# Side-chain edits in a nanobody against a LytTR family protein

The target was a LytTR family DNA-binding domain-containing protein from the Azotobacter group.

Target sequence: MTRTTITALVRGKTVELPVDQVIYFKADCKYTAAVHQGGELILDETLKSLEADLSGRFLRIHRSTLVPLDRLVSISRDKNGSEYLLTLAGAPKPLPISRRKISQVRQAIAKRRSAA

Starting nanobody, numbered sequentially along the chain: QVQLQESGGGLVQPGGSLRLSCSASGSISGIALLGWYRQALGKQRELVANISDKGYTGYIDSVKGRFTISRDNAKNMVYLQMNSLKPEDTAVYFCNAADFGAIIPDGGGGYWGQGTQVTVSS

Predicted starting complex, target first:
Amino acid sequence: MTRTTITALVRGKTVELPVDQVIYFKADCKYTAAVHQGGELILDETLKSLEADLSGRFLRIHRSTLVPLDRLVSISRDKNGSEYLLTLAGAPKPLPISRRKISQVRQAIAKRRSAA
Amino acid sequence: QVQLQESGGGLVQPGGSLRLSCSASGSISGIALLGWYRQALGKQRELVANISDKGYTGYIDSVKGRFTISRDNAKNMVYLQMNSLKPEDTAVYFCNAADFGAIIPDGGGGYWGQGTQVTVSS
């Protein structure tokens, strides 16, 4: 079966985080992190590697952001209309969606509605 | 349409507890996101907590560890357990329901309750 945990080394100890507890993955120029209710777990893996490993369960919505399909809720526009934002279950703030990903995210939300 | 009605607000001393309830006129089992928002005097309405159709919960930092959201799909109820209340929690609390794919300019769904007042004062 596919991967069920995210593993990281924290202060010399292995830490395991169940994939279903991941709210989303984010990356900047230095780090990839799994965001969960307890905070952020810094990973040695790239978003590209995680996207491949978790294909079918996570969707890349931005070059810096990978989200679980089963947490998708809705798309909105920011106040100025310049940015598309994803409402993601468990996240306290909406997340930016790159323009070229809007269609894929909309389709994924439609699938969630059909399965509900 | 879903009609929402809140109850359980009131006056409480700092450190006290309240449980808010939200009754829905229809089934909530397929509703993507149910939540509690609050609006203090002179401030914008803000998210407090939400819970998804799959049971995923989210909280703003200021209530984390003190507030617990839950849903009872069989009874069409949403609850907010509020512990260790502080004066800054004083606000009108609103129940909210958001369907999949709804565009929400202010972060809430299309269905809102009337609100229930929570006042935390000595």

All structures here were computed rather than measured, so every effect on binding is a prediction.

1. The binder with isoleucine in place of Phe100, in CDR3, was predicted to bind far less avidly than the starting design, which remained the baseline. The phenyl ring had rested against the target's helical Arg112 and Arg113 and the nearby Ala116. Isoleucine kept both arginines and added a backbone hydrogen bond to Arg113, but lost Ala116. A flat ring probably covered this patch better than a shorter, branched side chain.

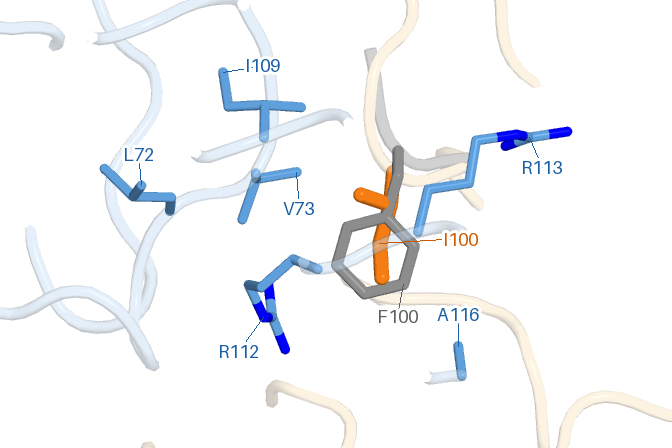
Isoleucine in place of Phe100 near target Arg112, Arg113 and Ala116, with the old side chain gray, the new one orange and target residues blue. Dashes in these pictures mark polar contacts in a single prediction; a bond that most other predictions lack is treated as absent in the text.

2. The predicted effect of valine in place of Ser52, in CDR2, together with leucine in place of Phe100 was a large reduction in binding. Ser52 had only grazed the target's Ala89, whereas Phe100 had been a substantial contact. The variant could not be placed reliably on the target, so losing the ring was a plausible but unproven cause.

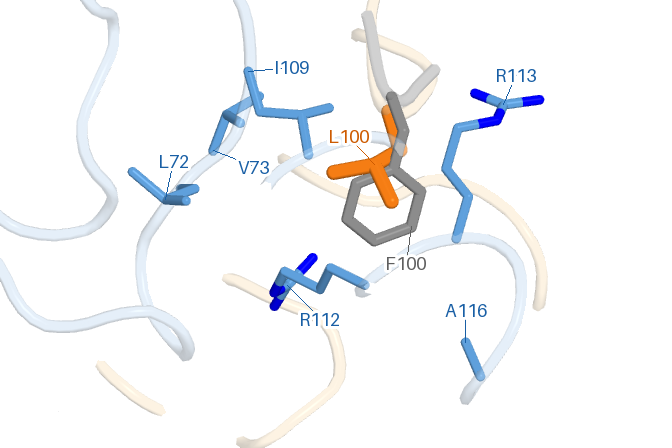
Leucine in place of Phe100, with target Val73, Arg112, Arg113 and Ala116.

3. With serine in place of Phe100 and proline in place of Ala102, the binder was expected to hold the target far less firmly. No dependable complex emerged. Serine offers little of the ring's nonpolar surface, and proline restricts the backbone and lacks an amide hydrogen, at a position whose backbone had hydrogen-bonded to the target's Ser74. Either edit could have been responsible.

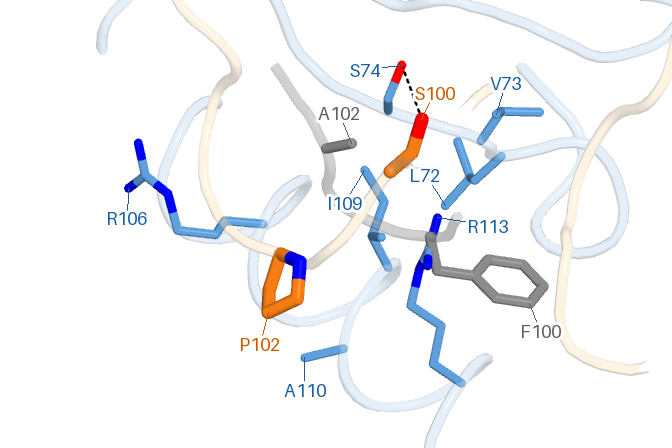
Serine in place of Phe100 and proline in place of Ala102, with target Val73, Ser74 and Arg113.

4. Isoleucine in place of Leu33, in CDR1, and serine in place of Asp53, in CDR2, strongly disfavored complex formation in the model. Leu33 had lain against Val73 on a target strand, and Asp53 had formed a salt bridge with the target's Arg112. The variant's position was too uncertain to read new contacts. Serine cannot supply the charge, and isoleucine branches differently from leucine, but the two effects could not be separated.

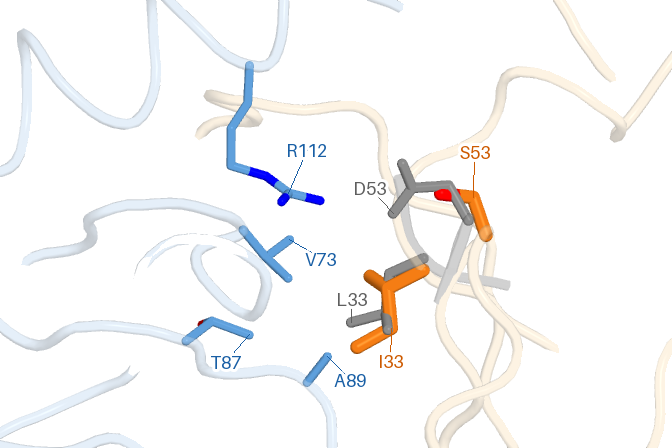
Isoleucine in place of Leu33 and serine in place of Asp53, with target Val73 and Arg112.

5. This step assessed threonine in place of Leu33 with aspartate in place of Gly58, in CDR2, and the computed verdict was a large loss. The model again settled on no reliable arrangement. Threonine is shorter and more polar than the leucine that had met the target's Val73, while aspartate brought a charge where glycine had skimmed the target's Gly90. Both were conceivable liabilities.

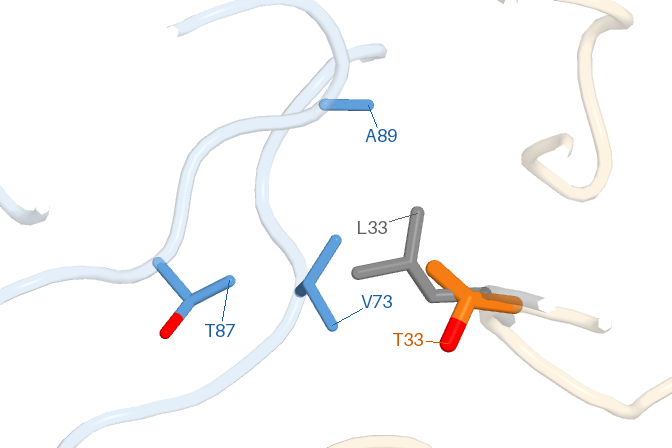
Threonine in place of Leu33, with target Val73, Thr87 and Ala89.

6. The binder with phenylalanine in place of Asn50, in CDR2, and leucine in place of Ile103, in CDR3, was predicted to bind far less avidly than the baseline. Asn50 had lightly touched the target's Gly90, and Ile103 had leaned on its Ser76. A bulky ring may have crowded the loop around Gly90, but without a trustworthy complex neither edit could be singled out.

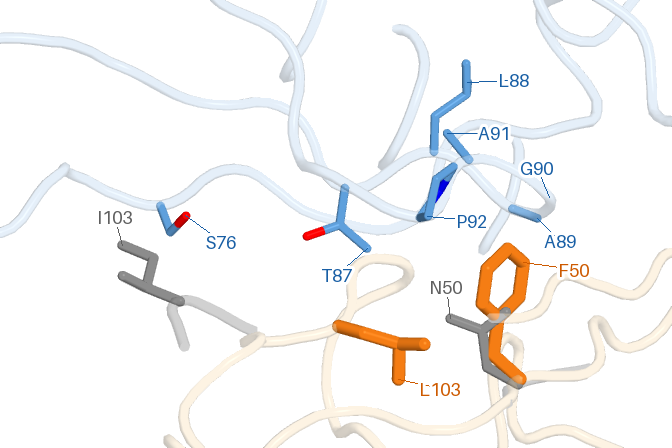
Leucine in place of Ile103 and phenylalanine in place of Asn50, laid onto the earlier design's pose, with target Ser76 and Gly90.

7. For isoleucine in place of Tyr56, in CDR2, and arginine in place of Ala102, the modeled effect on binding was a large reduction. Tyr56 had hydrogen-bonded to the target's Asp70 and nestled against both Asp70 and Arg71. Isoleucine met Arg71 and Ala89 but lost Asp70. Arg102 only brushed the target's Ser74 and Ile75, without the former backbone bond to Ser74, and the binder's Thr57 lost a hydrogen bond to the target's Gln37. These combined polar losses probably mattered.

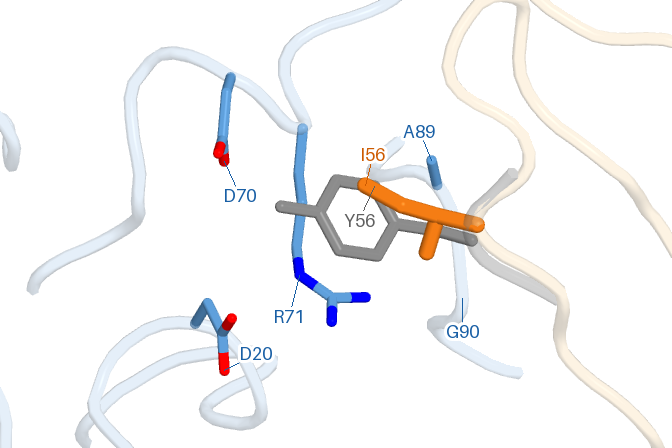
Isoleucine in place of Tyr56, with target Asp70, Arg71 and Ala89.

8. With leucine in place of both Tyr56 and Ile104, in CDR3, the binder was predicted to hold the target less firmly. Leu56 kept the target's Arg71 but gave up Asp70, and Leu104, like the isoleucine before it, made only glancing contacts. The binder's Asn50 gained a hydrogen bond to the backbone of target Gly90, while Ala102 lost its bond to Ser74. As in step 7, the decline accompanied lost bonds to both Asp70 and Ser74.

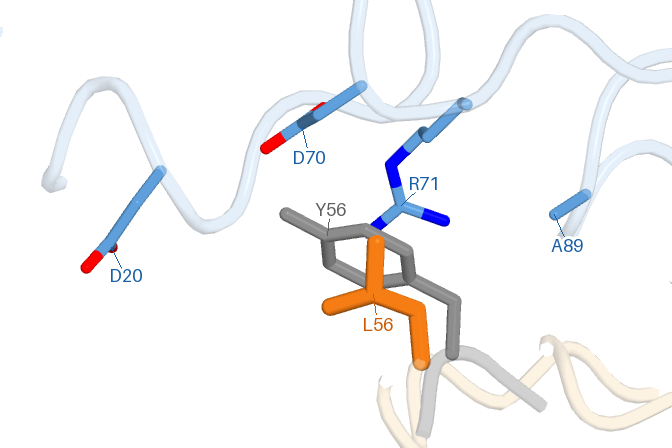
Leucine in place of Tyr56, with target Asp70 and Arg71.

9. Alanine in place of Gly58 favored complex formation in the model, and this design became the baseline. Where glycine had just reached the target's Gly90, alanine fitted against Gly90, Ala91 and Pro92. Its methyl group probably filled a small space beside this largely nonpolar loop. The binder's Lys54 also moved away from the like charge of target Arg112, although Thr57 gave up a hydrogen bond to target Gln37.

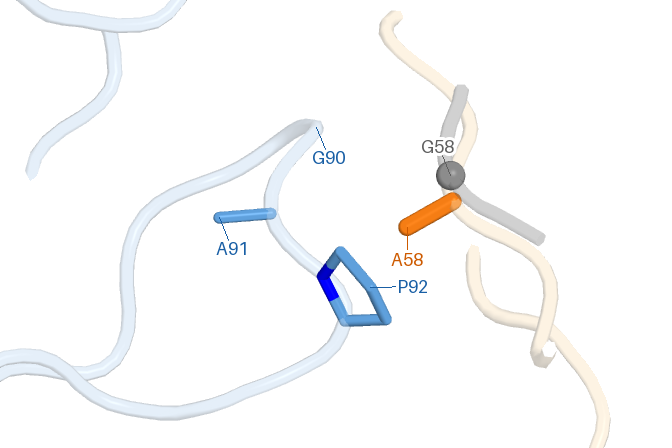
Alanine in place of Gly58, with target Gly90, Ala91 and Pro92.

10. Valine in place of Ile104 was assessed on the Ala58 baseline, and the computed verdict was roughly neutral. Isoleucine had grazed the target's Ser74 and Ser76, and valine grazed only Ser76. Trimming so lightly engaged a side chain apparently cost little. The baseline kept Ile104.

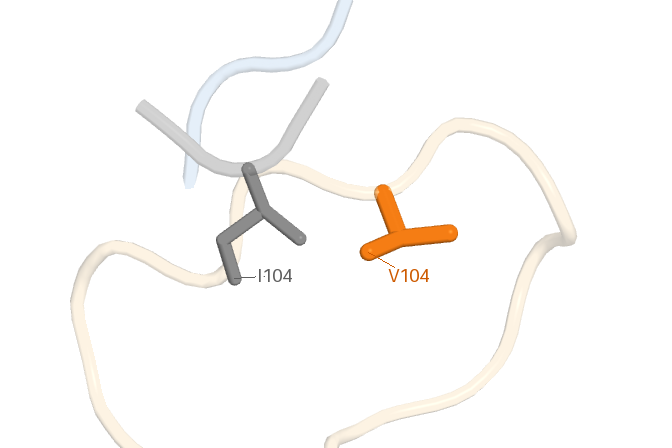
Valine in place of Ile104, with the old binder laid onto the new pose and no target residue close enough to be drawn.

11. The binder with isoleucine in place of Phe100 and proline in place of Asp106, both in CDR3, was expected to bind less avidly than the baseline. As in step 1, Ile100 retained the target's Arg112 and Arg113 but lost Ala116. Asp106 had made no lasting contact, and proline merely brushed the target's Arg77. The missing ring was the likelier cause, though proline's share was not isolated.

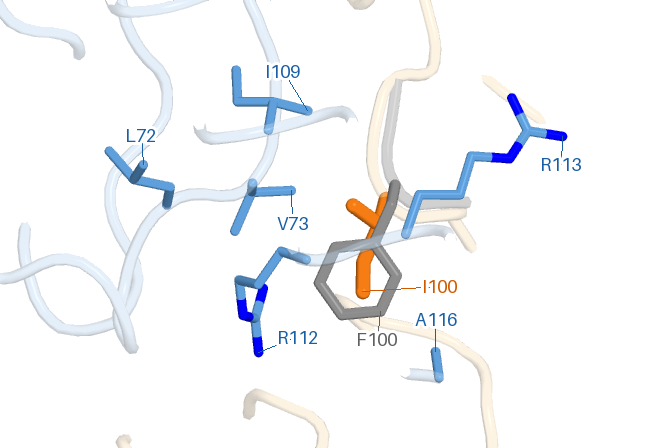
Isoleucine in place of Phe100, with target Arg112, Arg113 and Ala116.

12. The predicted effect of valine in place of Ile104 together with aspartate in place of Gly107, in CDR3, was an improvement in binding. Both edits joined Ala58 in the baseline. Val104 now sat against the target's Ser74 and formed a backbone-to-backbone hydrogen bond with Ile75, and Phe100 additionally reached target Val73, although Lys54 returned to the vicinity of Arg112. Since valine alone had been about neutral, the gain appeared to need Asp107. Yet residue 107 had no steady target contact before or after, so aspartate may have acted indirectly, perhaps by settling CDR3 against the target strand.

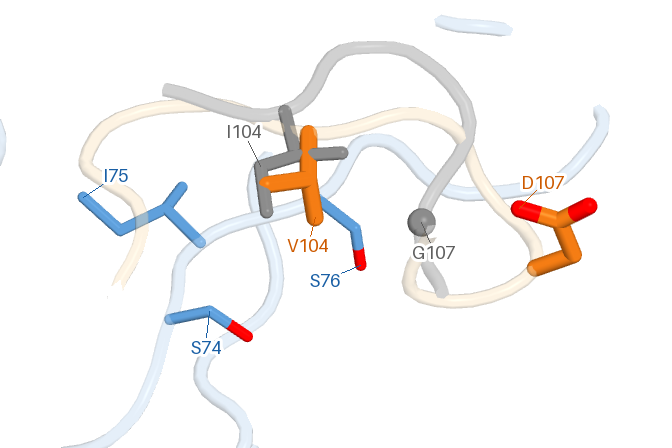
Valine in place of Ile104 and aspartate in place of Gly107, with target Ser74, Ile75 and Ser76.

13. With tyrosine in place of Leu33 and proline in place of Tyr59, in CDR2, the binder was predicted to hold the target far less firmly. No credible complex was obtained. Tyrosine may have been too large for leucine's place beside the target's Val73. Tyr59 had only skimmed the target's Pro92, but proline could have distorted the backbone next to Ala58.

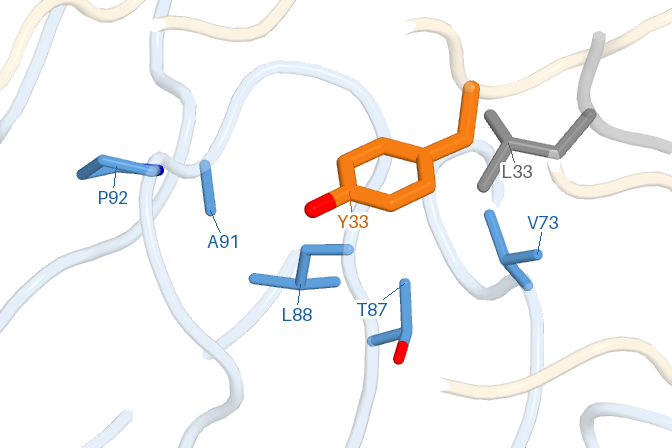
Tyrosine in place of Leu33, with target Val73, Thr87 and Pro92.

14. Tyrosine in place of Phe100 disfavored complex formation in the model. The ring kept its contacts with the target's Val73, Arg112, Arg113 and Ala116, and the residue added a hydrogen bond to Arg112 and a backbone bond to Arg113. However, the salt bridge from the binder's Asp53 to Arg112 disappeared. The new hydroxyl may have competed for that arginine, replacing a charge pair with a less valuable interaction.

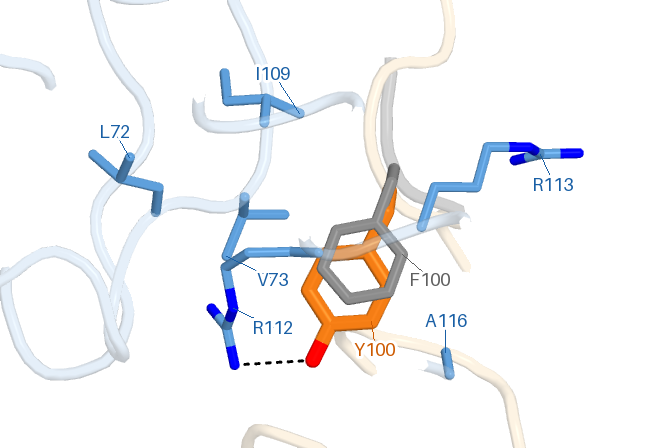
Tyrosine in place of Phe100, with target Val73, Arg112, Arg113 and Ala116.

15. For phenylalanine in place of Tyr56 with valine in place of Pro105, in CDR3, the computed verdict was a loss. Phe56 preserved the ring's contacts with the target's Asp70, Arg71 and Ala89 but could not hydrogen-bond to Asp70. Residue 105 traded a faint contact with target Ser76 for one with Arg77. The missing hydroxyl fitted the pattern of steps 7 and 8, although removing proline may also have loosened CDR3.

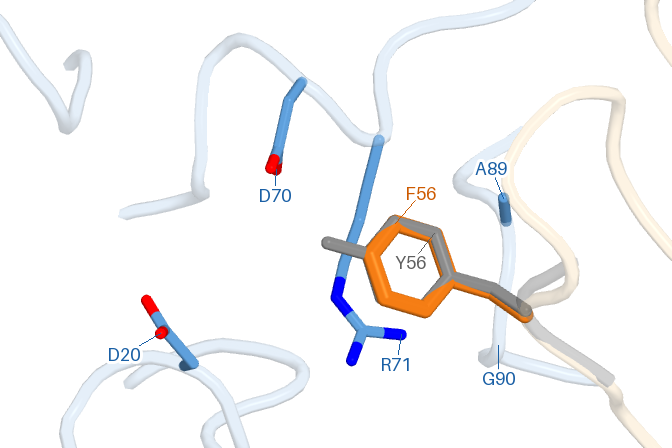
Phenylalanine in place of Tyr56, with target Asp70, Arg71 and Ala89.

16. The binder with arginine in place of Ala98, in CDR3, was predicted to bind less avidly than the baseline. Alanine had made no persistent contact, whereas arginine hydrogen-bonded to the target's Thr87. The contacts did not explain the decline. Confining a long, charged side chain may have cost more than the bond returned.

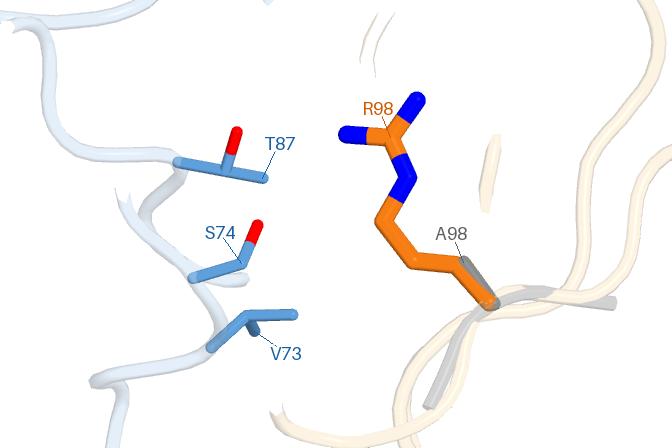
Arginine in place of Ala98, with target Val73, Ser74 and Thr87.

17. The modeled effect of isoleucine in place of Gly30, in CDR1, and glutamate in place of Phe100 was a large reduction in binding. Residue 30 lost its slight contact with the target's Ala116. Glu100 formed a salt bridge with target Arg113 but surrendered the ring's broad contact. The binder shifted, bringing Pro105 against target Lys79 and breaking the backbone bond between Gly101 and target Val73. The new charge pair apparently could not offset these losses, though neither edit was tested alone.

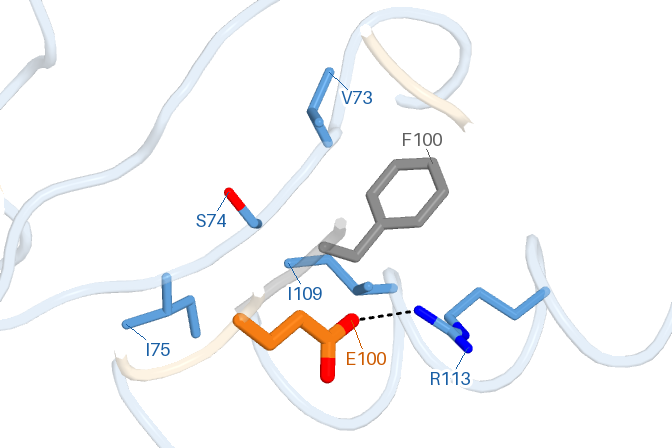
Glutamate in place of Phe100, with the old binder laid onto the new pose, near target Val73 and Arg113.

The best design was that of step 12, carrying Ala58, Val104 and Asp107. It was predicted to bind far better than the starting nanobody, and its interface was modeled with confidence.

Final sequence: QVQLQESGGGLVQPGGSLRLSCSASGSISGIALLGWYRQALGKQRELVANISDKGYTAYIDSVKGRFTISRDNAKNMVYLQMNSLKPEDTAVYFCNAADFGAIVPDDGGGYWGQGTQVTVSS

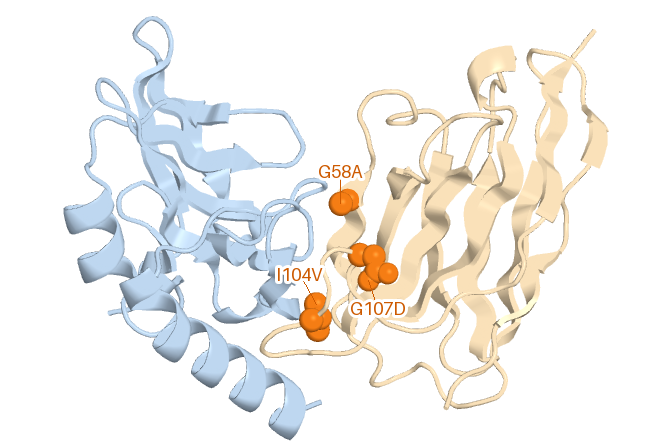
The whole final complex, with the target pale blue, the binder pale orange and the side chains that differ from the start as orange spheres.

Against this target, the predictions favored phenylalanine at binder position 100, spanning the target's Val73, Arg112, Arg113 and Ala116, with an acidic Asp53 paired to Arg112. They favored tyrosine at position 56, offering a ring to the target's Arg71 and Ala89 and a hydroxyl to Asp70, and leucine at position 33 against Val73. The evidence for Leu33, Asp53 and Tyr56 came from paired edits and was less direct. The target loop from Gly90 to Pro92 suited a small nonpolar alanine at position 58, with framework Leu47 also meeting Pro92.

Along the target's strand, the preferred CDR3 bonded through its backbone, Gly101 to Val73 and Ile75 and Val104 to Ile75, while Ala102 and Ile103 rested against the target's Arg106 and Tyr84. Valine at position 104 was favored in combination with Asp107.

The predictions argued against removing or hydroxylating the ring at position 100, dropping the hydroxyl at 56, and placing arginine at 98. An added hydrogen bond or salt bridge was no assurance of better predicted binding, especially when an existing interaction was lost along the way.